Designing a nanobody against a Gemmiger thioesterase domain-containing protein

Target sequence: MQTKDQMAGEQLQRLEQESGFMTHNGIQAVYCGEDRAVVQAQVGPNALNCHGTAHGGFLFSLADNCAGLLALADGCSYVTLDASFHFLRAAKPGDMVTATATPVRRGRTVLVERVELTGPDGREMAEGTFTMYRVSSEPPARLR

Starting nanobody, numbered sequentially along the chain: EVQLVESGGGLVQAGGSLRLSCVASGITISFYILAWYRQPPGNERDWVATIGRSSTQYADSVKGRFTVSRDNAKNTLYLQMNSLEPEDTATYYCWDIVNRIWGQGTLVTVSS

The two are predicted to dock like this:
């Protein structure tokens, strides 16, 4: 069941299942609407850096996936043009890390988003700003 | 609209057990990330546990004693609290991480 401002849970599960990147990295699509998107992943052994905490690239990819999910609410195709991201707190093996993306500015070609990563206890782990660039007014091919 | 209503709090002796409930409306809890927090008298809210779609994580102070579960048919989140200690005295809240909505809380008092 879908409203104009959010995707239904079954649509999110299908989008998740058809994404090789999400399935490979255990990224779950939790919510997607006009005002925010939420994804979650658990830090697995393949996501660890040499210090035994979550690799910065894993955390960044979770944030980027969340930004991409929020951009889908427009029904258009976007790619990440630019991002500025700060790693604030280490995530430990097994931690549930939640990414939340919210719009900062919706332009005709450019969508600027804020993305925040939080741990299981709600403490901020990372945050940044993503600039999404519209490459087509059609939805991504894999969603058609 | 999203609402969360906690119940099941009360007075219990140390070593006892209590089950809290959080009834949700306006969301389907099986798809959402929910958490339990508690606020001891005169202190800030402390995280207790978080339940996601496929996993659950607990604060160290309650691990092994508290269990989070949900009943999707009743759209209800539960917190089973065993081996209660006076330090567990607090107002317990459920929290919807997605919508950023708190319940009103239910008071648990553990007497020695």
């Amino acid at each position: 069941m879908q409203t104009k401002d959010q995707m239904a849970g079954e649509q999110l599960q299908r989008l998740e299942q058809e994404s090789g990147f999400m399935t490979h990295n255990g990224i779950q699509a939790v919510y997607c609407g006009e005002d925010r998107a939420v994804v979650q992943a658990q830090v697995g052994p393949n996501a660890l850096n040499c210090h035994g905490t979550a690799h910065g690239g894993f955390l960044f990819s979770l944030a980027d996936n969340c930004a991409g999910l929020l951009a889908l609410a427009d029904g258009c195709s976007y790619v990440t043009l630019d991002a500025s991201f700060h790693f604030l707190r280490a995530a430990k093996p097994g931690d549930m890390v939640t990414a939340t993306a919210t719009p900062v500015r919706r332009g005709r070609t450019v969508l600027v988003e804020r993305v925040e990563l939080t741990g299981p206890d709600g403490r901020e782990m990372a945050e940044g700003t993503f600039t999404m660039y519209r490459v087509s007014s059609e939805p991504p091919a894999r969603l058609r | 609209e999203v609402q969360l209503v906690e119940s099941g709090g009360g007075l219990v002796q140390a070593g006892g057990s209590l089950r809290l409930s959080c009834v949700a409306s306006g969301i389907t809890i099986s798809f959402y990330i929910l958490a339990w927090y508690r606020q001891p008298p005169g202190n800030e809210r402390d995280w207790v546990a978080t339940i996601g779609r496929s996993s659950t994580q607990y604060a160290d102070s309650v691990k092994g004693r508290f269990t989070v579960s949900r009943d999707n048919a009743k759209n209800t989140l539960y917190l089973q609290m065993n081996s209660l200690e006076p330090e567990d005295t607090a107002t317990y809240y459920c929290w919807d991480i997605v919508n950023r909505i708190w319940g009103q809380g239910t008071l648990v008092t553990v007497s020695s």

Every structure and outcome here is computed, with candidates ranked by a score for the predicted interface and none measured in an experiment.

1. The first candidate changes R to P at position 53, in the binder's CDR2, and ranks lower than the starting design. R53 forms a salt bridge with target E16 and rests against target Q28, whereas the proline variant cannot be placed reliably on the target. Proline has no charge to offer the glutamate and also restricts the backbone, so either effect may contribute. The starting design remains the current lead.

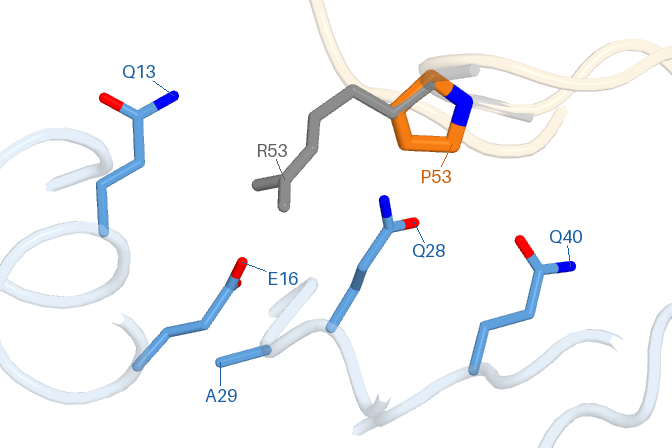
R to P at position 53, overlaid on the earlier design's pose near target E16 and Q28, with the old side chain gray, the new one orange and target residues blue. In every panel, a dashed line is a polar contact in that particular model; the text goes by what most predictions agree on, which may be fewer bonds.

2. Changing V to N at position 98, in CDR3, gives a candidate inferior by the score. The valine lies against target Y31 and V38, and its backbone hydrogen-bonds to target R36. Asparagine keeps the Y31 and R36 contacts and adds a hydrogen bond to the backbone of target V30, but loses V38. Elsewhere, binder Y32 gains a hydrogen bond to target Q6. The new polar contacts apparently do not make up for valine's nonpolar fit, and V98 stays.

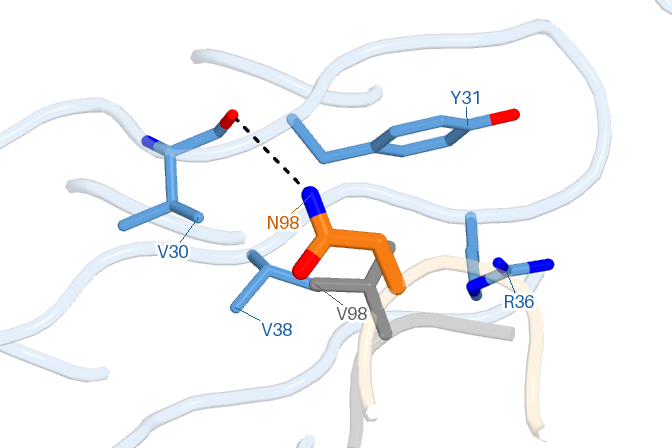
V to N at position 98, with target V30, Y31, R36 and V38.

3. With G to N at position 52, in CDR2, the candidate ranks far lower. The glycine only grazes target Q40 and M96, and with asparagine there is no dependable model of the complex. A glycine with few contacts can still matter, by leaving room or by allowing a backbone shape that other residues resist. Either could apply here, and the lead keeps G52.

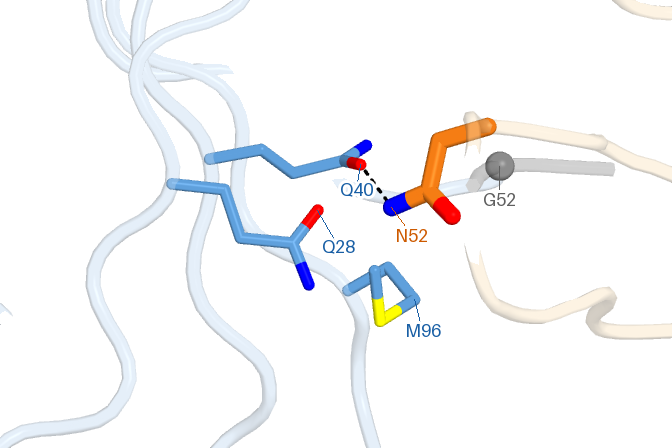
G to N at position 52, with target Q28, Q40 and M96.

4. N to L at position 99, in CDR3, leaves the ranking about level. The asparagine only brushes target R36, and leucine makes no consistent contact with the target. The hydrogen bond between binder Y32 and target Q6 appears again, with no evident benefit. Position 99 seems peripheral, and the mutation is not carried forward.

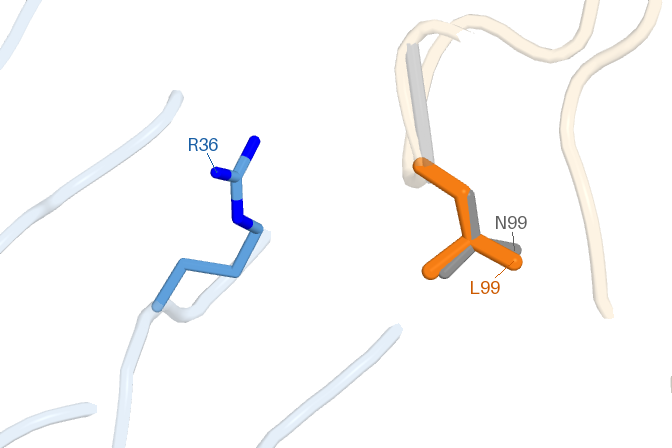
N to L at position 99, beside target R36.

5. The candidate with T to N at position 56, in CDR2, is far inferior by the score. Threonine has only a marginal contact with target M96, yet the asparagine variant has no reliable placement. So slight a contact does not explain the drop; the branched threonine may help shape the loop. T56 is retained.

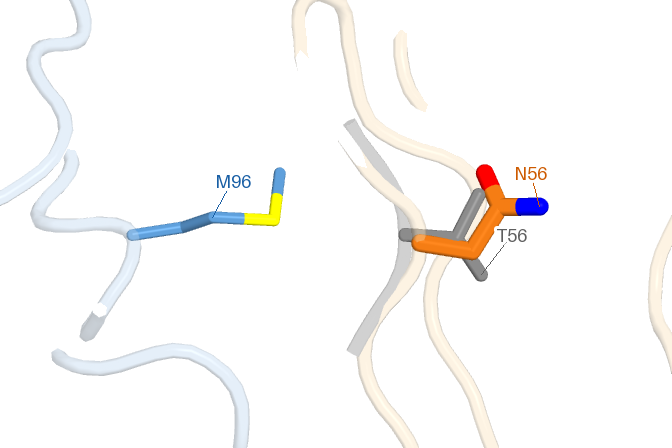
T to N at position 56, overlaid on the earlier design's pose beside target M96.

6. Y to G at position 32, in CDR1, ranks higher. The tyrosine makes only glancing contact with target Y31, and glycine has no lasting contact at all. The gain therefore has no direct explanation in the contacts, although a bulky ring that contributes little might hinder the seating of its neighbors, binder F31 and I33. The G32 design becomes the current lead.

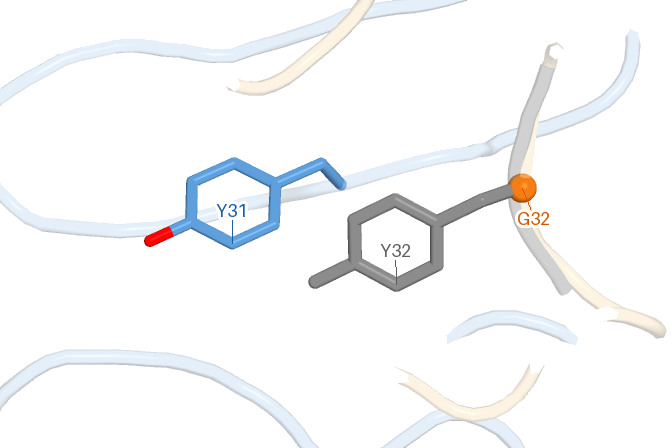
Y to G at position 32, beside target Y31.

7. Mutating V to I at position 98 puts the candidate far below the current lead. Isoleucine preserves the contact with target Y31 and the backbone hydrogen bond to target R36, but leans on target V30 in place of V38. Both asparagine and isoleucine thus give up V38, which suggests that this site depends on valine's particular shape as well as its hydrophobicity. Even one extra methylene group can alter a close fit, and V98 stays.

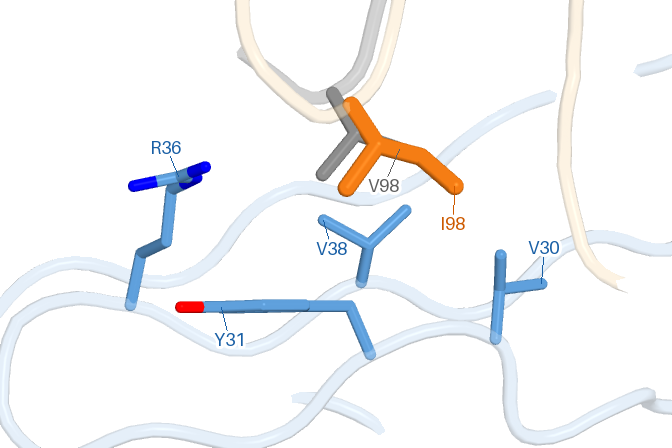
V to I at position 98, with target V30, Y31, R36 and V38.

8. S to Y at position 55, in CDR2, ranks much lower. Serine sits against target M96. Tyrosine keeps that contact, extends to target A41 and Q42, and hydrogen-bonds to the backbone of target G26. The added contacts do not account for the decline, though accommodating the large ring may strain the loop. A broader footprint need not make a better predicted interface, and the lead keeps its serine.

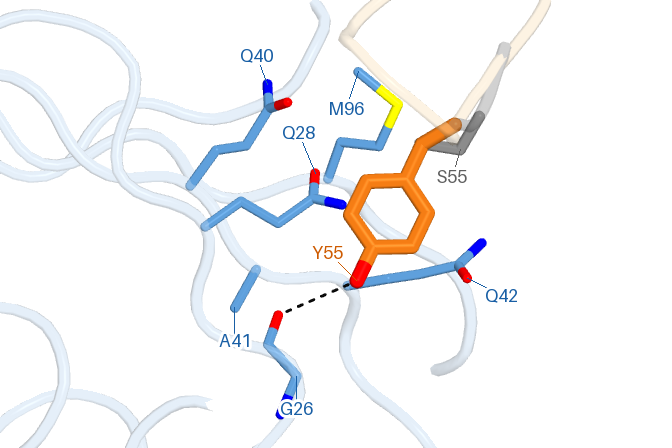
S to Y at position 55, with target G26, A41, Q42 and M96 among the residues shown.

9. By the score, G to Q at position 52 is far inferior. Where glycine lightly meets target Q40 and M96, glutamine leaves the binder without a trustworthy position on the target. A longer, more flexible amide repeats the result with asparagine, which points toward a problem with having a side chain here. The current lead is unchanged.

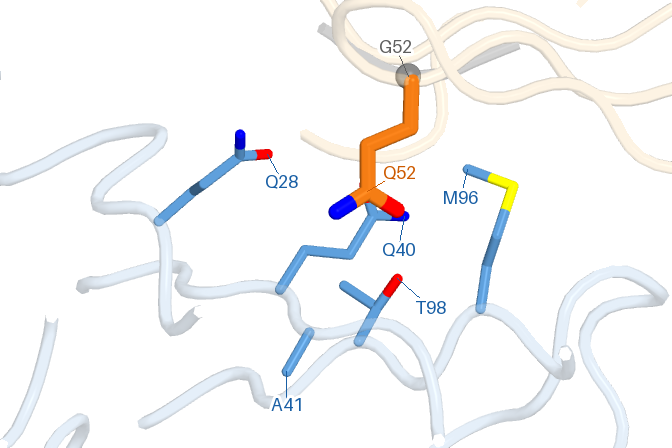
G to Q at position 52, overlaid on the earlier design's pose near target Q40, M96 and T98.

10. The ranking falls sharply with R to S at position 53. Arginine pairs with target E16 and lies along target Q28, while the serine variant yields no convincing complex. Serine lacks proline's backbone restriction, so the likelier common cause is removal of the long, positively charged side chain. R53 remains.

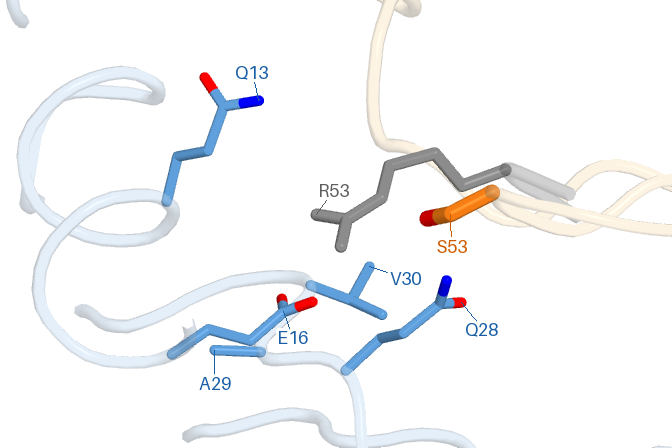
R to S at position 53, with target E16, Q28 and nearby residues.

11. I to V at position 33, in CDR1, ranks roughly even with the current lead. Both side chains nestle against target V30 and Q40. Valine is shorter but still branched and nonpolar, which appears sufficient for this patch of strand surface. With no clear gain, the lead keeps isoleucine.

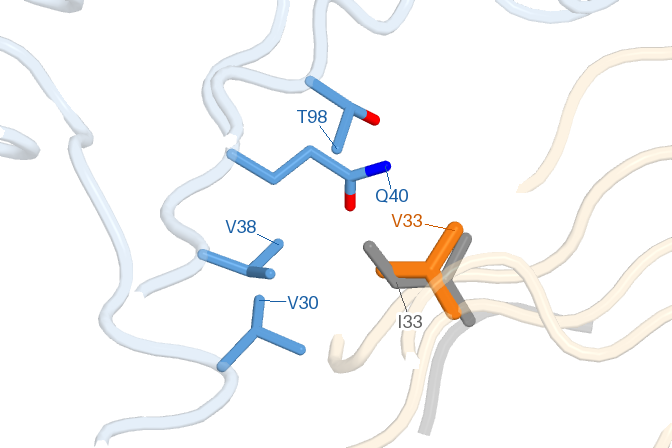
I to V at position 33, with target V30, V38, Q40 and T98.

12. Introducing G to I at position 52 makes the candidate far inferior by the score. Glycine's faint contact with target Q40 and M96 gives way to a complex that cannot be modelled with confidence. A hydrophobic side chain fares as poorly as the two amides, so polarity is unlikely to be the issue. G52 stays.

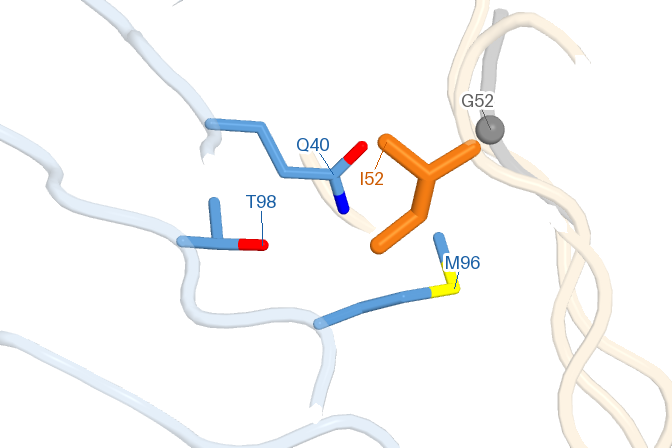
G to I at position 52, overlaid on the earlier design's pose near target Q40, M96 and T98.

13. I to N at position 33 ranks far lower. Asparagine still touches target V30, and it replaces isoleucine's close packing against target Q40 with a hydrogen bond. Since valine is tolerated, the likely cost is polarity: an amide gives up favorable contacts with water when buried, and one hydrogen bond may not repay that. The lead retains I33.

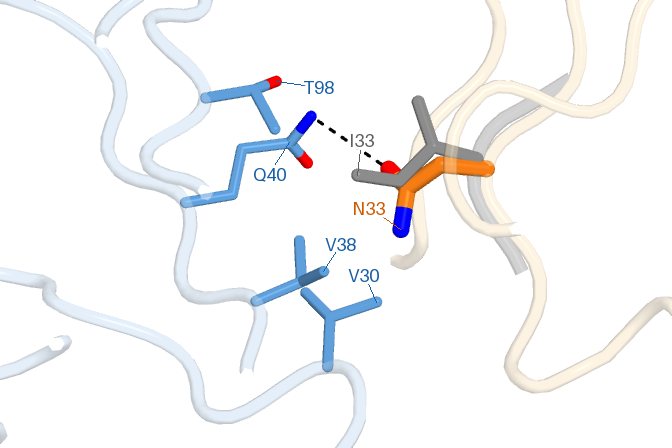
I to N at position 33, with target V30, V38, Q40 and T98.

14. A large drop in rank follows R to G at position 53. The salt bridge to target E16 disappears, and only a trace of the contact with target Q28 survives. Binder S55 now touches and hydrogen-bonds to target Q42, but this does not compensate. Proline, serine and glycine differ widely in backbone freedom and all rank lower, supporting the inference that the arginine side chain itself matters. It is kept.

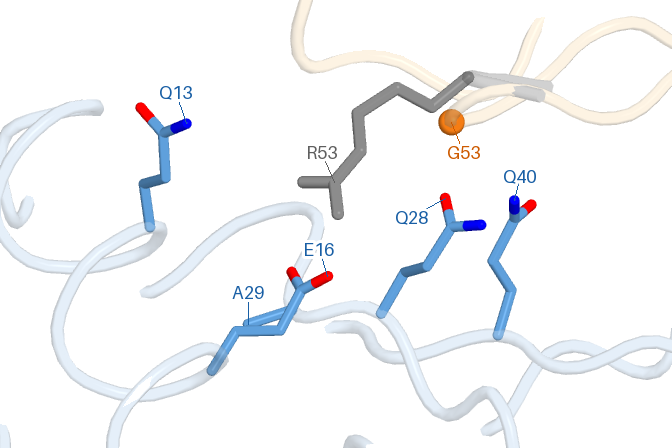
R to G at position 53, with target E16, Q28 and nearby residues.

15. G to D at position 32 is superior by the score. Glycine has no persistent target contact, and aspartate just reaches target V30 without forming a salt bridge or hydrogen bond to the target. The contacts again leave the gain unexplained. Aspartate outranks glycine, which outranks tyrosine, so size alone cannot be the rule, and an indirect effect on CDR1 is possible. The D32 design becomes the current lead.

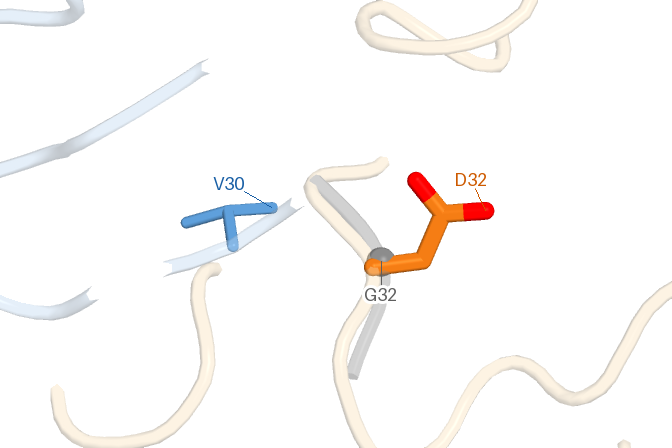
G to D at position 32, beside target V30.

16. With G to D at position 52, the candidate ranks far below the current lead. Aspartate presses against target Q40 and M96, which glycine only skims, and binder N99 gains a hydrogen bond to target R36. However, binder T50 and S55 both lose contact with target M96, and binder Q57 loses its hydrogen bond to target D95. A side chain at 52 seems to displace the rest of CDR2, which could also explain the results with asparagine, glutamine and isoleucine. The mutation is not kept.

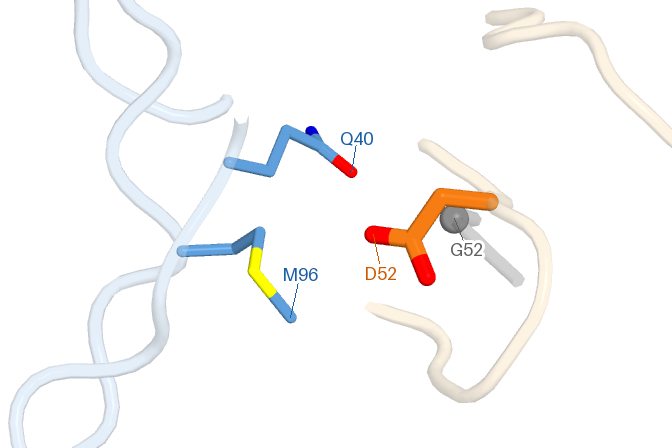
G to D at position 52, with target Q40 and M96.

The best design overall is candidate 15, which differs from the start only by Y to D at position 32, reached by way of glycine. It ranks far higher than the starting design, and its interface is predicted with confidence.

Final sequence: EVQLVESGGGLVQAGGSLRLSCVASGITISFDILAWYRQPPGNERDWVATIGRSSTQYADSVKGRFTVSRDNAKNTLYLQMNSLEPEDTATYYCWDIVNRIWGQGTLVTVSS

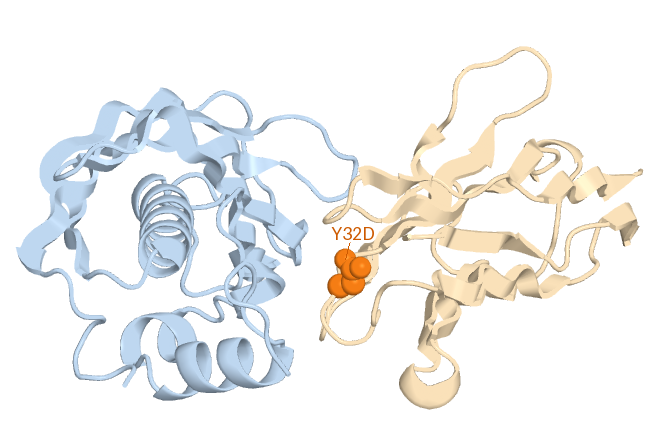
The whole final complex, with the target pale blue, the binder pale orange and the side chain that differs from the start as orange spheres.

For this target, the predictions favor a binder that covers the strand surface around target V30, Q40 and M96 and reaches the neighboring helix and loop. In CDR2, they favor a long, positive side chain at 53, with arginine pairing with target E16, along with glycine at 52, serine over tyrosine at 55 and threonine over asparagine at 56. Binder position 33 suits a branched nonpolar residue, isoleucine or valine, against target V30 and Q40. Position 98 suits valine, which lies against target Y31 and bonds through its backbone to target R36. Aspartate is the best of the residues tried at 32, despite little direct contact, while 99 accepts asparagine or leucine.

Other binder positions support the modelled interface, though their preferences are untested. F31 rests on target G9 and Q13, S54 hydrogen-bonds to target Q28, and Q57 bonds to target D95 and the M96 backbone. T50 and the framework residues Y37 and W47 hydrogen-bond to the backbone of the target loop at P120 and D121.

The predictions argue against adding a side chain at binder position 52, removing the arginine at 53, placing a bulky ring at 55, putting asparagine at 33 or 98, or enlarging 98 to isoleucine. They favor preserving the existing fit over adding hydrogen bonds or contacts that disturb it.